Researcher: What is the target, and where does the binder sit?

Modeller: It is a 2'-5' RNA ligase from Acrasis kona, possibly just one domain. The site is mostly loops, with a few strand residues and a helical arginine. The binding labels here rest on scoring interfaces in predicted structures, so structures and outcomes alike are computed, not measured.

Researcher: The target sequence is: MTKKQAKNTDQTKLIKPSMLSAACIVPPKSVWDQIQRIRSEHDKSYNRWMPHINLLYPFVPPNCFEDAVKSLESDLTFKQLRPFNVIMQNIQYKDDAKYLNVFPQEVEQTSTTIIKVQSTLQKCFPHCSHTGGSIFSPHLTLGQFEKEEISFHSRSIQEEWIPIEFLVTEIHFLSRKSTSDPFQITKVIKLPS

The starting 63-residue minibinder is: MSAEDRKKLEEVKILIDDMEEQGYPKGYAGFIEDLIAEAKKKDTELTRAQIAALEEFLAKIRS

This is the structural model for those sequences.
């Protein structure tokens, strides 16, 4: 028992990442309609991914999700996390001008909970690099546009955008059967309350 | 190009697109993107070296 539990704990931290899985915040379906209308027209990944804010991709193999849940829920930093409200209002793109995103902002002005959620996951799963070591910038992608057109589309979409507010109570482990298959939510992990 | 090779190239392209959407730096897989574009343009069978490069890339992003 002790050797088996210690081996499993060590192996969880050493689990090789998989492109068939991700750890994300998936907005509640009640707010999908506006997002999906834009994504269905402009996002090449519309059929492979539901609306999501990425936390870790690639993530642990799907057959390791049970052990991953146990590792995460036992982490002392994770136990300090609480549900938090986000507003999705700010639509922007970066200077390299390919991806149009909406950026979640926490309603509580000084709250950095989304950063803490991500860093906790990264600590628990150190072999899963969220962006090859880049700084974490939480976002939900709305689509891809040509460089010459993205500023127009950004303004047009922002003008008609109805701000989306929701309480983040959980994070999601996603899995797919193959690279071309759509992701599905396989595990729901409740934030402590 | 064989159907199998074309499928492998498409799978790798999907993975690169997924990585970029999640915030990986543009050009992270730059030489693989060039390999895919050239292979599709010439519509030739992938060499053993090209397959090895694809597999090495996949192993790298999984670590």
């Amino acid at each position: 028992m002790t050797k088996k539990q210690a081996k499993n704990t060590d192996q969880t931290k050493l689990i090789k990442p998989s492109m068939l899985s991700a750890a994300c915040i998936v907005p509640p379906k009640s707010v999908w309609d506006q997002i999906q209308r834009i994504r269905s027209e402009h996002d090449k990944s519309y059929n492979r991914w539901m609306p999501h804010i990425n936390l870790l991709y690639p993530f642990v193999p799907p057959n390791c999700f049970e052990d991953a849940v146990k590792s995460l829920e036992s982490d002392l930093t994770f136990k300090q996390l609480r549900p938090f409200n986000v507003i999705m209002q700010n639509i922007q793109y970066k200077d390299d001008a390919k991806y149009l995103n909406v950026f979640p902002q926490e309603v509580e002005q000084t709250s950095t909970t989304i950063i803490k959620v991500q860093s906790t996951l990264q600590k628990c799963f150190p072999h899963c690099s969220h962006t090859g070591g880049s700084i974490f910038s939480p976002h939900l992608t709305l689509g891809q546009f040509e460089k010459e057109e993205i500023s127009f589309h950004s303004r047009s979409i922002q003008e008609e955008w109805i701000p989306i507010e929701f309480l983040v109570t959980e994070i999601h482990f996603l899995s797919r059967k193959s690279t071309s298959d759509p992701f599905q939510i396989t595990k729901v992990i409740k934030l402590p309350s | 190009m064989s159907a199998e090779d074309r499928k492998k190239l498409e799978e790798v392209k999907i993975l690169i697109d997924d990585m970029e959407e999640q915030g990986y730096p543009k050009g992270y897989a730059g030489f693989i993107e060039d390999l895919i574009a050239e292979a599709k343009k010439k519509d030739t069978e992938l060499t053993r070296a090209q397959i090895a490069a694809l597999e090495e890339f996949l192993a790298k992003i999984r670590s």

Each candidate edits the incumbent, the best binder so far. What about Asp18 to Thr, Glu21 to Asp and Tyr24 to Phe? Asp18 forms salt bridges with the target's Arg48 and Arg176, Glu21 hydrogen-bonds to its Ser45, and Tyr24 to its Tyr57 backbone.

Modeller: This candidate ranks far lower and cannot be placed reliably. Removing a charge, shortening an acid and deleting a hydroxyl could each contribute.

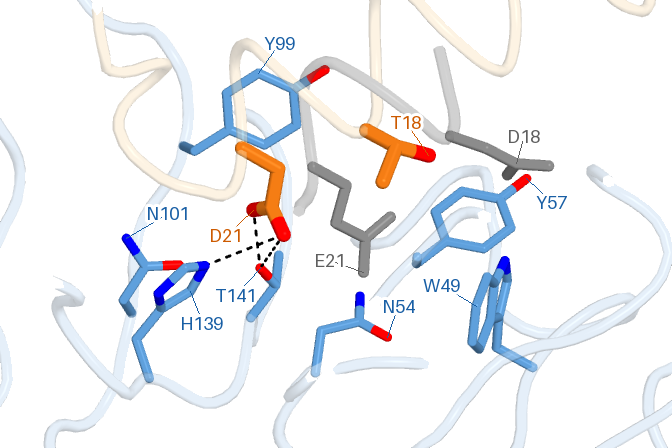
Binder edits Glu21 to Asp and Asp18 to Thr near target Trp49, Tyr57 and Tyr99, with old side chains gray, new ones orange and target residues blue. Each close-up shows one of several predicted models, with close polar atoms joined by dashes; the text counts only contacts that most of the models share.

Researcher: And Leu15 to Phe, Asp17 to Ser and Lys26 to Gln? Leu15 rests against the target's Met19 and Thr179; the others only graze the target.

Modeller: Predicted affinity is essentially unchanged, and the incumbent stays. Phe15 keeps target Met19 and trades Thr179 for Tyr57 and Pro58, perhaps an even exchange. Ser17 and Gln26 remain peripheral.

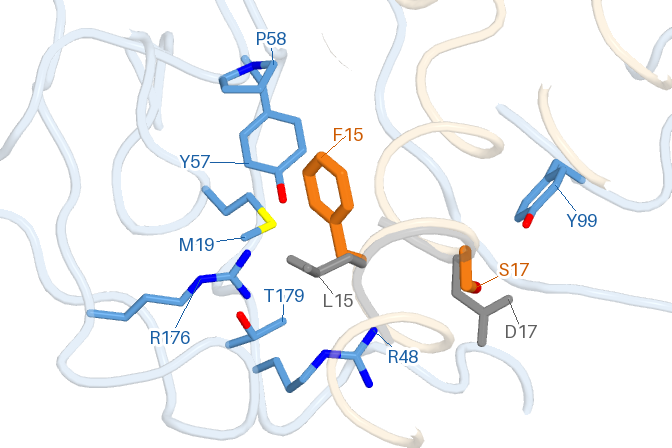
Binder edits Leu15 to Phe and Asp17 to Ser, with target Met19, Tyr57, Pro58 and Tyr99.

Researcher: What of Asp18 to Glu, Gln22 to Asn and Gly30 to Lys? Asp18 pairs with the two target arginines, Gln22 meets the target's Trp49, His52, Asn54 and Tyr57, and Gly30 has no lasting contact.

Modeller: The set is expected to enhance affinity and becomes the incumbent. Glu18 keeps both salt bridges and adds a hydrogen bond to target Tyr57, plausibly through its longer reach. Asn22 hydrogen-bonds to target Asn54 and His130, and the binder's Gly27 backbone to Ser129. Lys30 makes no steady contact. No single edit can claim the gain.

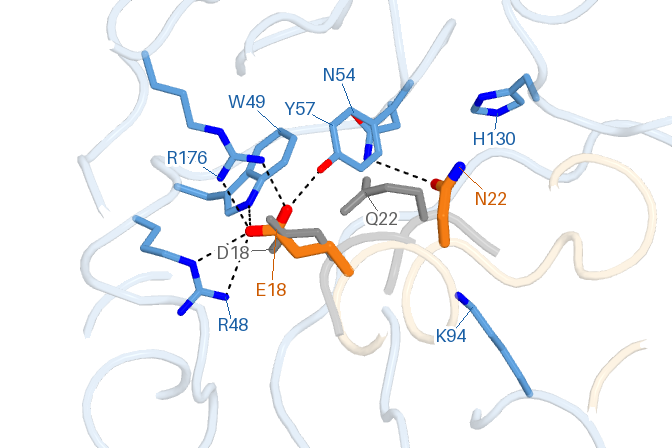
Binder edits Asp18 to Glu and Gln22 to Asn, with target Arg48, Asn54, Tyr57 and Arg176.

Researcher: Consider Leu15 to Met, Asn22 to Gln and Tyr24 to Asn. Leu15 and Asn22 have the partners just described. Tyr24 now lies along the target's His130, Thr131, Ser134 and Phe136, bonding to its Ser137 backbone.

Modeller: It is far inferior by the score. Gln22 still finds hydrogen bonds, but Met15 loses target Thr179 and Asn24 hardly reaches the loop. Losing the ring's broad surface is a likely cost.

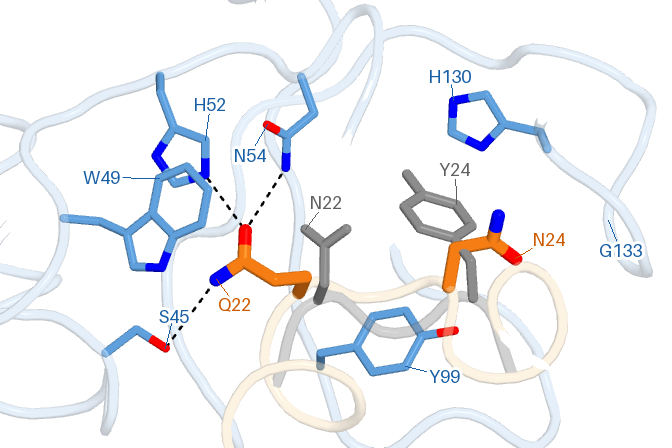
Binder edits Tyr24 to Asn and Asn22 to Gln near target His52, Asn54 and His130, with the old binder laid onto the new pose.

Researcher: How do Glu11 to Val, Tyr24 to Phe and Phe31 to Met fare? Glu11 touches the target's Thr179 and hydrogen-bonds to its Ser180, Tyr24 holds the loop, and Phe31 covers target Pro17 and Met19.

Modeller: They are predicted to impair binding. Val11 and Phe24 lose their hydrogen bonds, and Met31 moves from target Pro17 toward Pro58. Nonpolar contact alone may not replace those polar links.

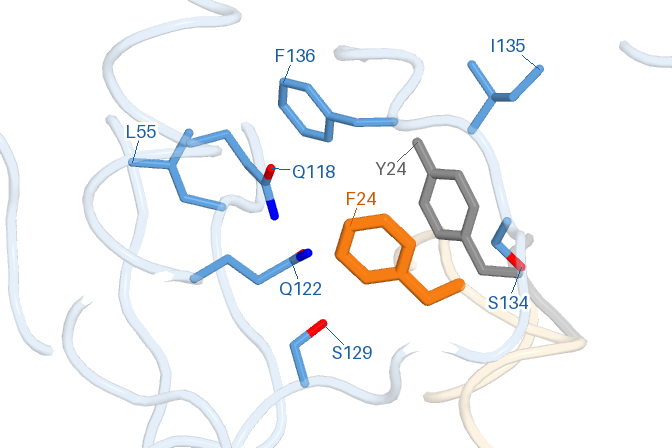
Binder edit Tyr24 to Phe, with target Ser134, Ile135 and Phe136.

Researcher: Take Ile14 to His, Glu21 to Asn and Phe31 to Gln. Ile14 touches the target's Arg48, Thr179 and Ser180, Glu21 bonds to its Ser45 and Thr141, and Phe31 covers its Pro17 and Met19.

Modeller: That combination ranks lower. His14 hydrogen-bonds to target Arg48 and Gln31 to the Ser129 backbone, but Asn21 touches only Gln144. The new bonds apparently fail to repay the lost contacts.

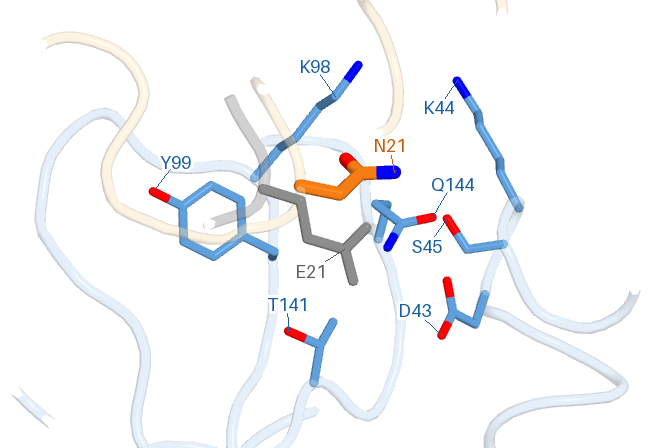
Binder edit Glu21 to Asn, with target Ser45, Thr141 and Gln144.

Researcher: What about Glu20 to Val, where the glutamate leans on the target's Tyr99, with Tyr24 to Phe at the loop?

Modeller: The pair is expected to reduce affinity. Val20 still meets target Tyr99, but the pose shifts and Phe24 moves to Pro58, Thr131 and Gly132. The binder's Glu11 and Ile14 lose target Thr179. The tyrosine hydroxyl may help fix the binder's position.

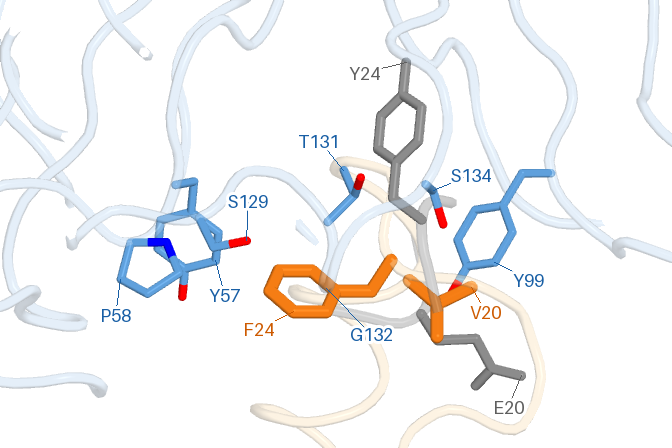
Binder edits Tyr24 to Phe and Glu20 to Val, with target Pro58, Tyr99 and Thr131.

Researcher: And Met19 to Gln, Glu21 to Ile and Asn22 to Tyr? The binder's Met19 touches the target's Met19, while Glu21 and Asn22 each hydrogen-bond to two target residues.

Modeller: This ranks much lower, with no dependable placement to inspect. A greasy contact turns polar while two polar side chains give way to hydrophobic or bulky ones, which probably mismatches the surface.

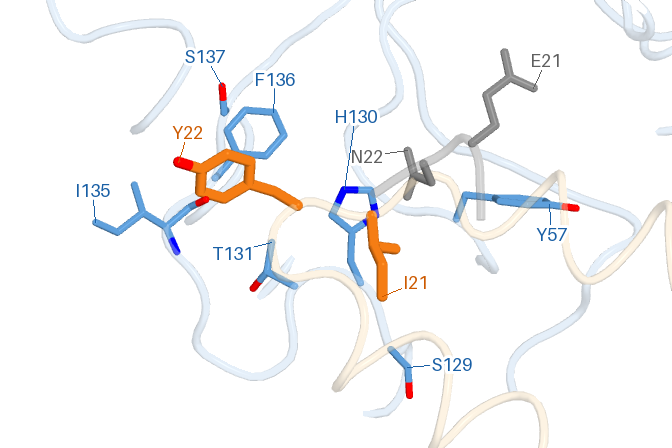
Binder edits Asn22 to Tyr and Glu21 to Ile near target Tyr57, His130 and Phe136, with the variant laid onto the earlier design's pose.

Researcher: Suppose we take Leu15 to Ile, Glu18 to Asn and Tyr24 to Phe. Leu15 touches target Met19 and Thr179, Glu18 bridges the arginines, and Tyr24 bonds to the loop.

Modeller: Binding is predicted to be severely impaired, and the pose is uncertain. Neutral Asn18 cannot form salt bridges. Both candidates lacking an acid there lose a reliable pose, though both also carry Phe24.

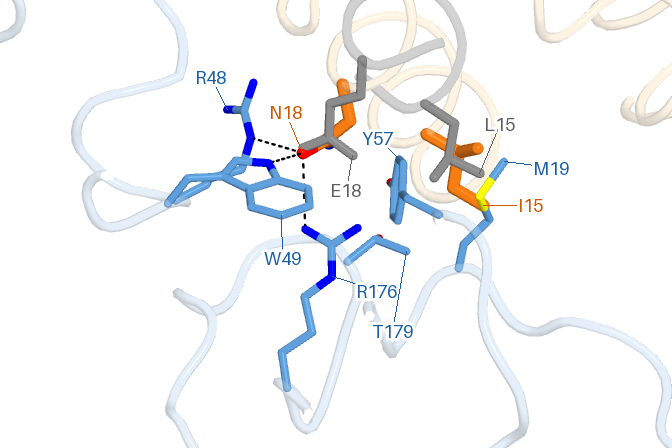
Binder edits Glu18 to Asn and Leu15 to Ile, with target Met19, Arg48 and Arg176.

Researcher: What happens with Glu11 to Lys and Phe31 to Val? The old residues meet target Thr179 and Ser180, and Pro17 and Met19, respectively.

Modeller: By the score, it is greatly inferior. Lys11 touches target Ser180 without a hydrogen bond, and Val31 only skims the hydrophobic patch, probably being too small to cover it.

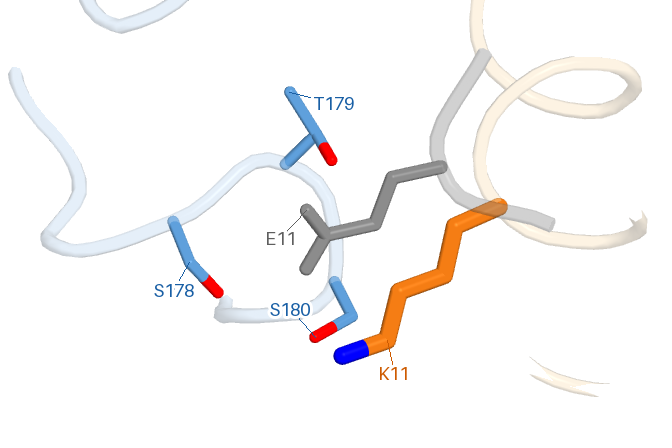
Binder edit Glu11 to Lys, with target Ser178, Thr179 and Ser180.

Researcher: And Glu11 to Pro with Lys26 to Leu? Glu11 bonds to target Ser180, and Lys26 has no steady partner.

Modeller: The candidate ranks lower. Pro11 keeps target Thr179 but loses the hydrogen bond, and proline may strain the helix. Leu26 merely brushes target Gly132.

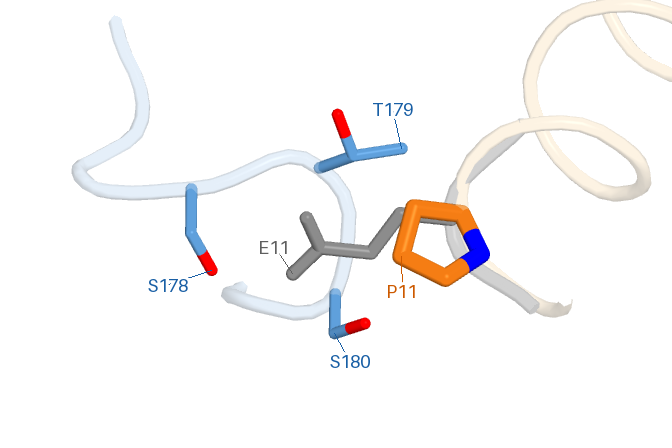
Binder edit Glu11 to Pro, with target Ser178, Thr179 and Ser180.

Researcher: Consider Ile14 to Met and Glu21 to Leu. Ile14 touches target Arg48, Thr179 and Ser180. Glu21 bonds to target Ser45 and Thr141 but sits near the like-charged Asp43.

Modeller: Affinity is expected to fall. Met14 retains only target Arg48. Leu21 removes the repulsion and still touches target Tyr99 and Thr141, but can hydrogen-bond only through its backbone. The glutamate's bonds may outweigh its awkward neighbour.

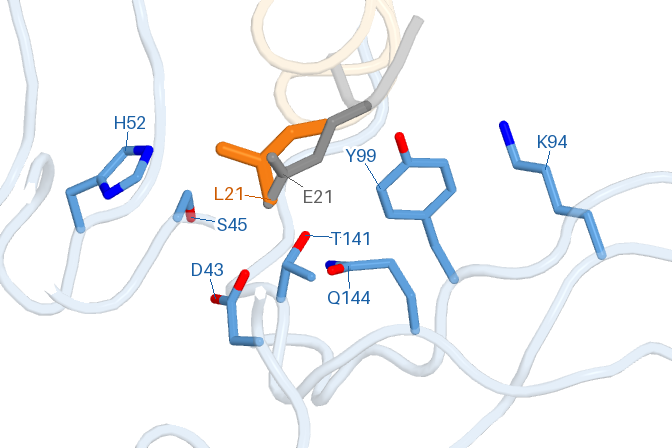
Binder edit Glu21 to Leu, with target Asp43, Ser45, Tyr99 and Thr141.

Researcher: What of Leu15 to Ile, Glu20 to Leu and Gly23 to Asp? Leu15 touches target Met19 and Thr179, Glu20 meets Tyr99, and Gly23 grazes Lys94.

Modeller: They rank far lower. Ile15 keeps both partners, Leu20's backbone bonds to target Tyr99, and Asp23 touches His139. The binder's Glu11 loses its contacts. Replacing a loop glycine might distort the turn, but the contacts don't explain so large a drop.

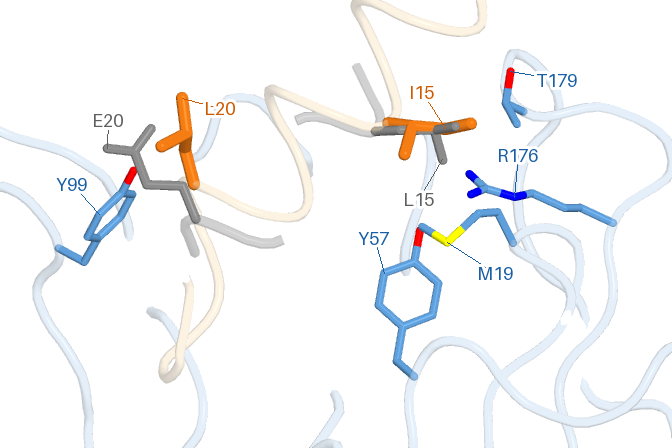
Binder edits Leu15 to Ile and Glu20 to Leu, with target Met19, Tyr99 and Thr179.

Researcher: How about Leu15 to Phe, Glu20 to Lys and Tyr24 to Phe, which changes the residues against target Met19, Tyr99 and the His130 loop?

Modeller: This is predicted to impair binding sharply. Lys20 scarcely meets target Tyr99, and Phe24 loses steady contact. Phe15 touches target Met19, Tyr57 and Pro58, as it does in the earlier neutral candidate, so suspicion falls on the other two edits.

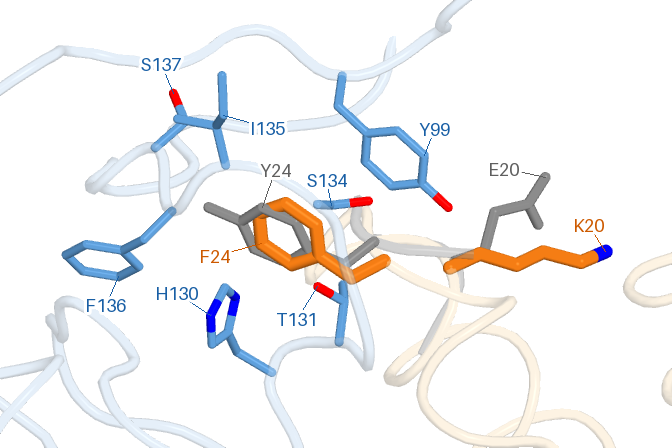
Binder edits Tyr24 to Phe and Glu20 to Lys, with target Tyr99, His130 and Phe136.

Researcher: And Leu15 to Glu with Ala39 to Ile? Leu15 lies against target Met19 and Thr179, and Ala39 has no lasting target contact.

Modeller: The pair is superior by the score and becomes the incumbent. Glu15 keeps both contacts and adds a hydrogen bond to target Thr179, while the binder's Glu20 gains one to Tyr99. Glutamate's carbon stem and polar tip seem to suit this mixed surface, though Ile39, away from the interface, could help indirectly.

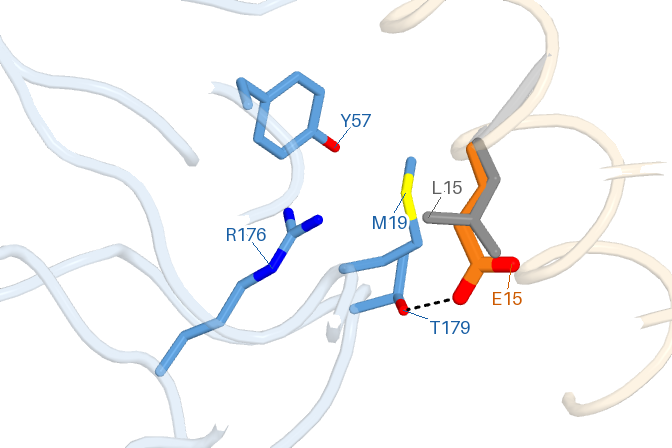
Binder edit Leu15 to Glu, with target Met19, Arg176 and Thr179.

Researcher: What about Asp17 to Glu, Tyr24 to Arg and Phe31 to Tyr? Asp17 grazes target Tyr99, Tyr24 holds the loop, and Phe31 covers target Pro17, Met19 and Pro58.

Modeller: A large reduction in affinity is expected. Glu17 and Tyr31 keep the same partners, while Arg24 only brushes target Ser134. Losing the tyrosine's ring and hydrogen bond is the likeliest cause.

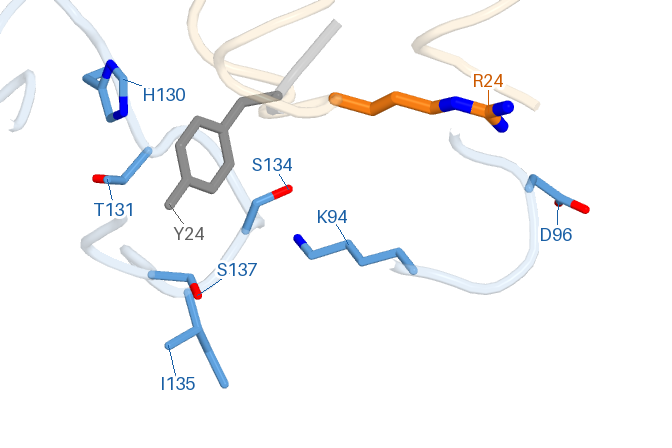
Binder edit Tyr24 to Arg, with target His130, Ser134 and Ser137.

Researcher: Which design is best overall?

Modeller: The one carrying Leu15 to Glu, Asp18 to Glu, Gln22 to Asn, Gly30 to Lys and Ala39 to Ile. It ranks far higher than the start, with a confidently predicted interface.

Its sequence is: MSAEDRKKLEEVKIEIDEMEENGYPKGYAKFIEDLIAEIKKKDTELTRAQIAALEEFLAKIRS

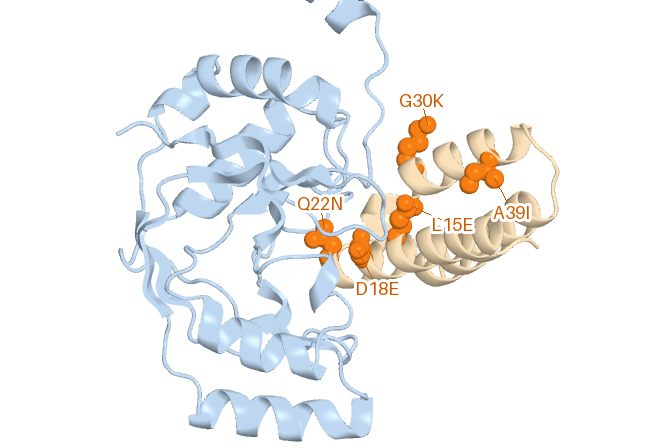
The final complex, with the target pale blue, the binder pale orange and side chains that differ from the start as orange spheres.

Researcher: So what does this target want from a binder?

Modeller: The predictions favor an acid-rich first helix. Glu18 pairs with target Arg48 and Arg176, Glu11 and Glu15 bond to the Ser178 to Ser180 loop, Glu20 meets Lys98 and Tyr99, and Glu21 reaches Ser45 and Thr141. A small amide at binder position 22 suits target Asn54.

They also favor Tyr24, with ring and hydroxyl, on the target's His130 to Ser137 loop, and Tyr28 bonding to its Tyr57 backbone. Ile14 lies against target Arg48 and Thr179, while the binder's Met19 and Phe31 provide hydrophobic cover around the target's Met19.

They disfavor neutralizing position 18, replacing Tyr24, shrinking Phe31, or swapping the interface acids for hydrophobic or basic residues. Since the edits come in groups, each preference is an inference.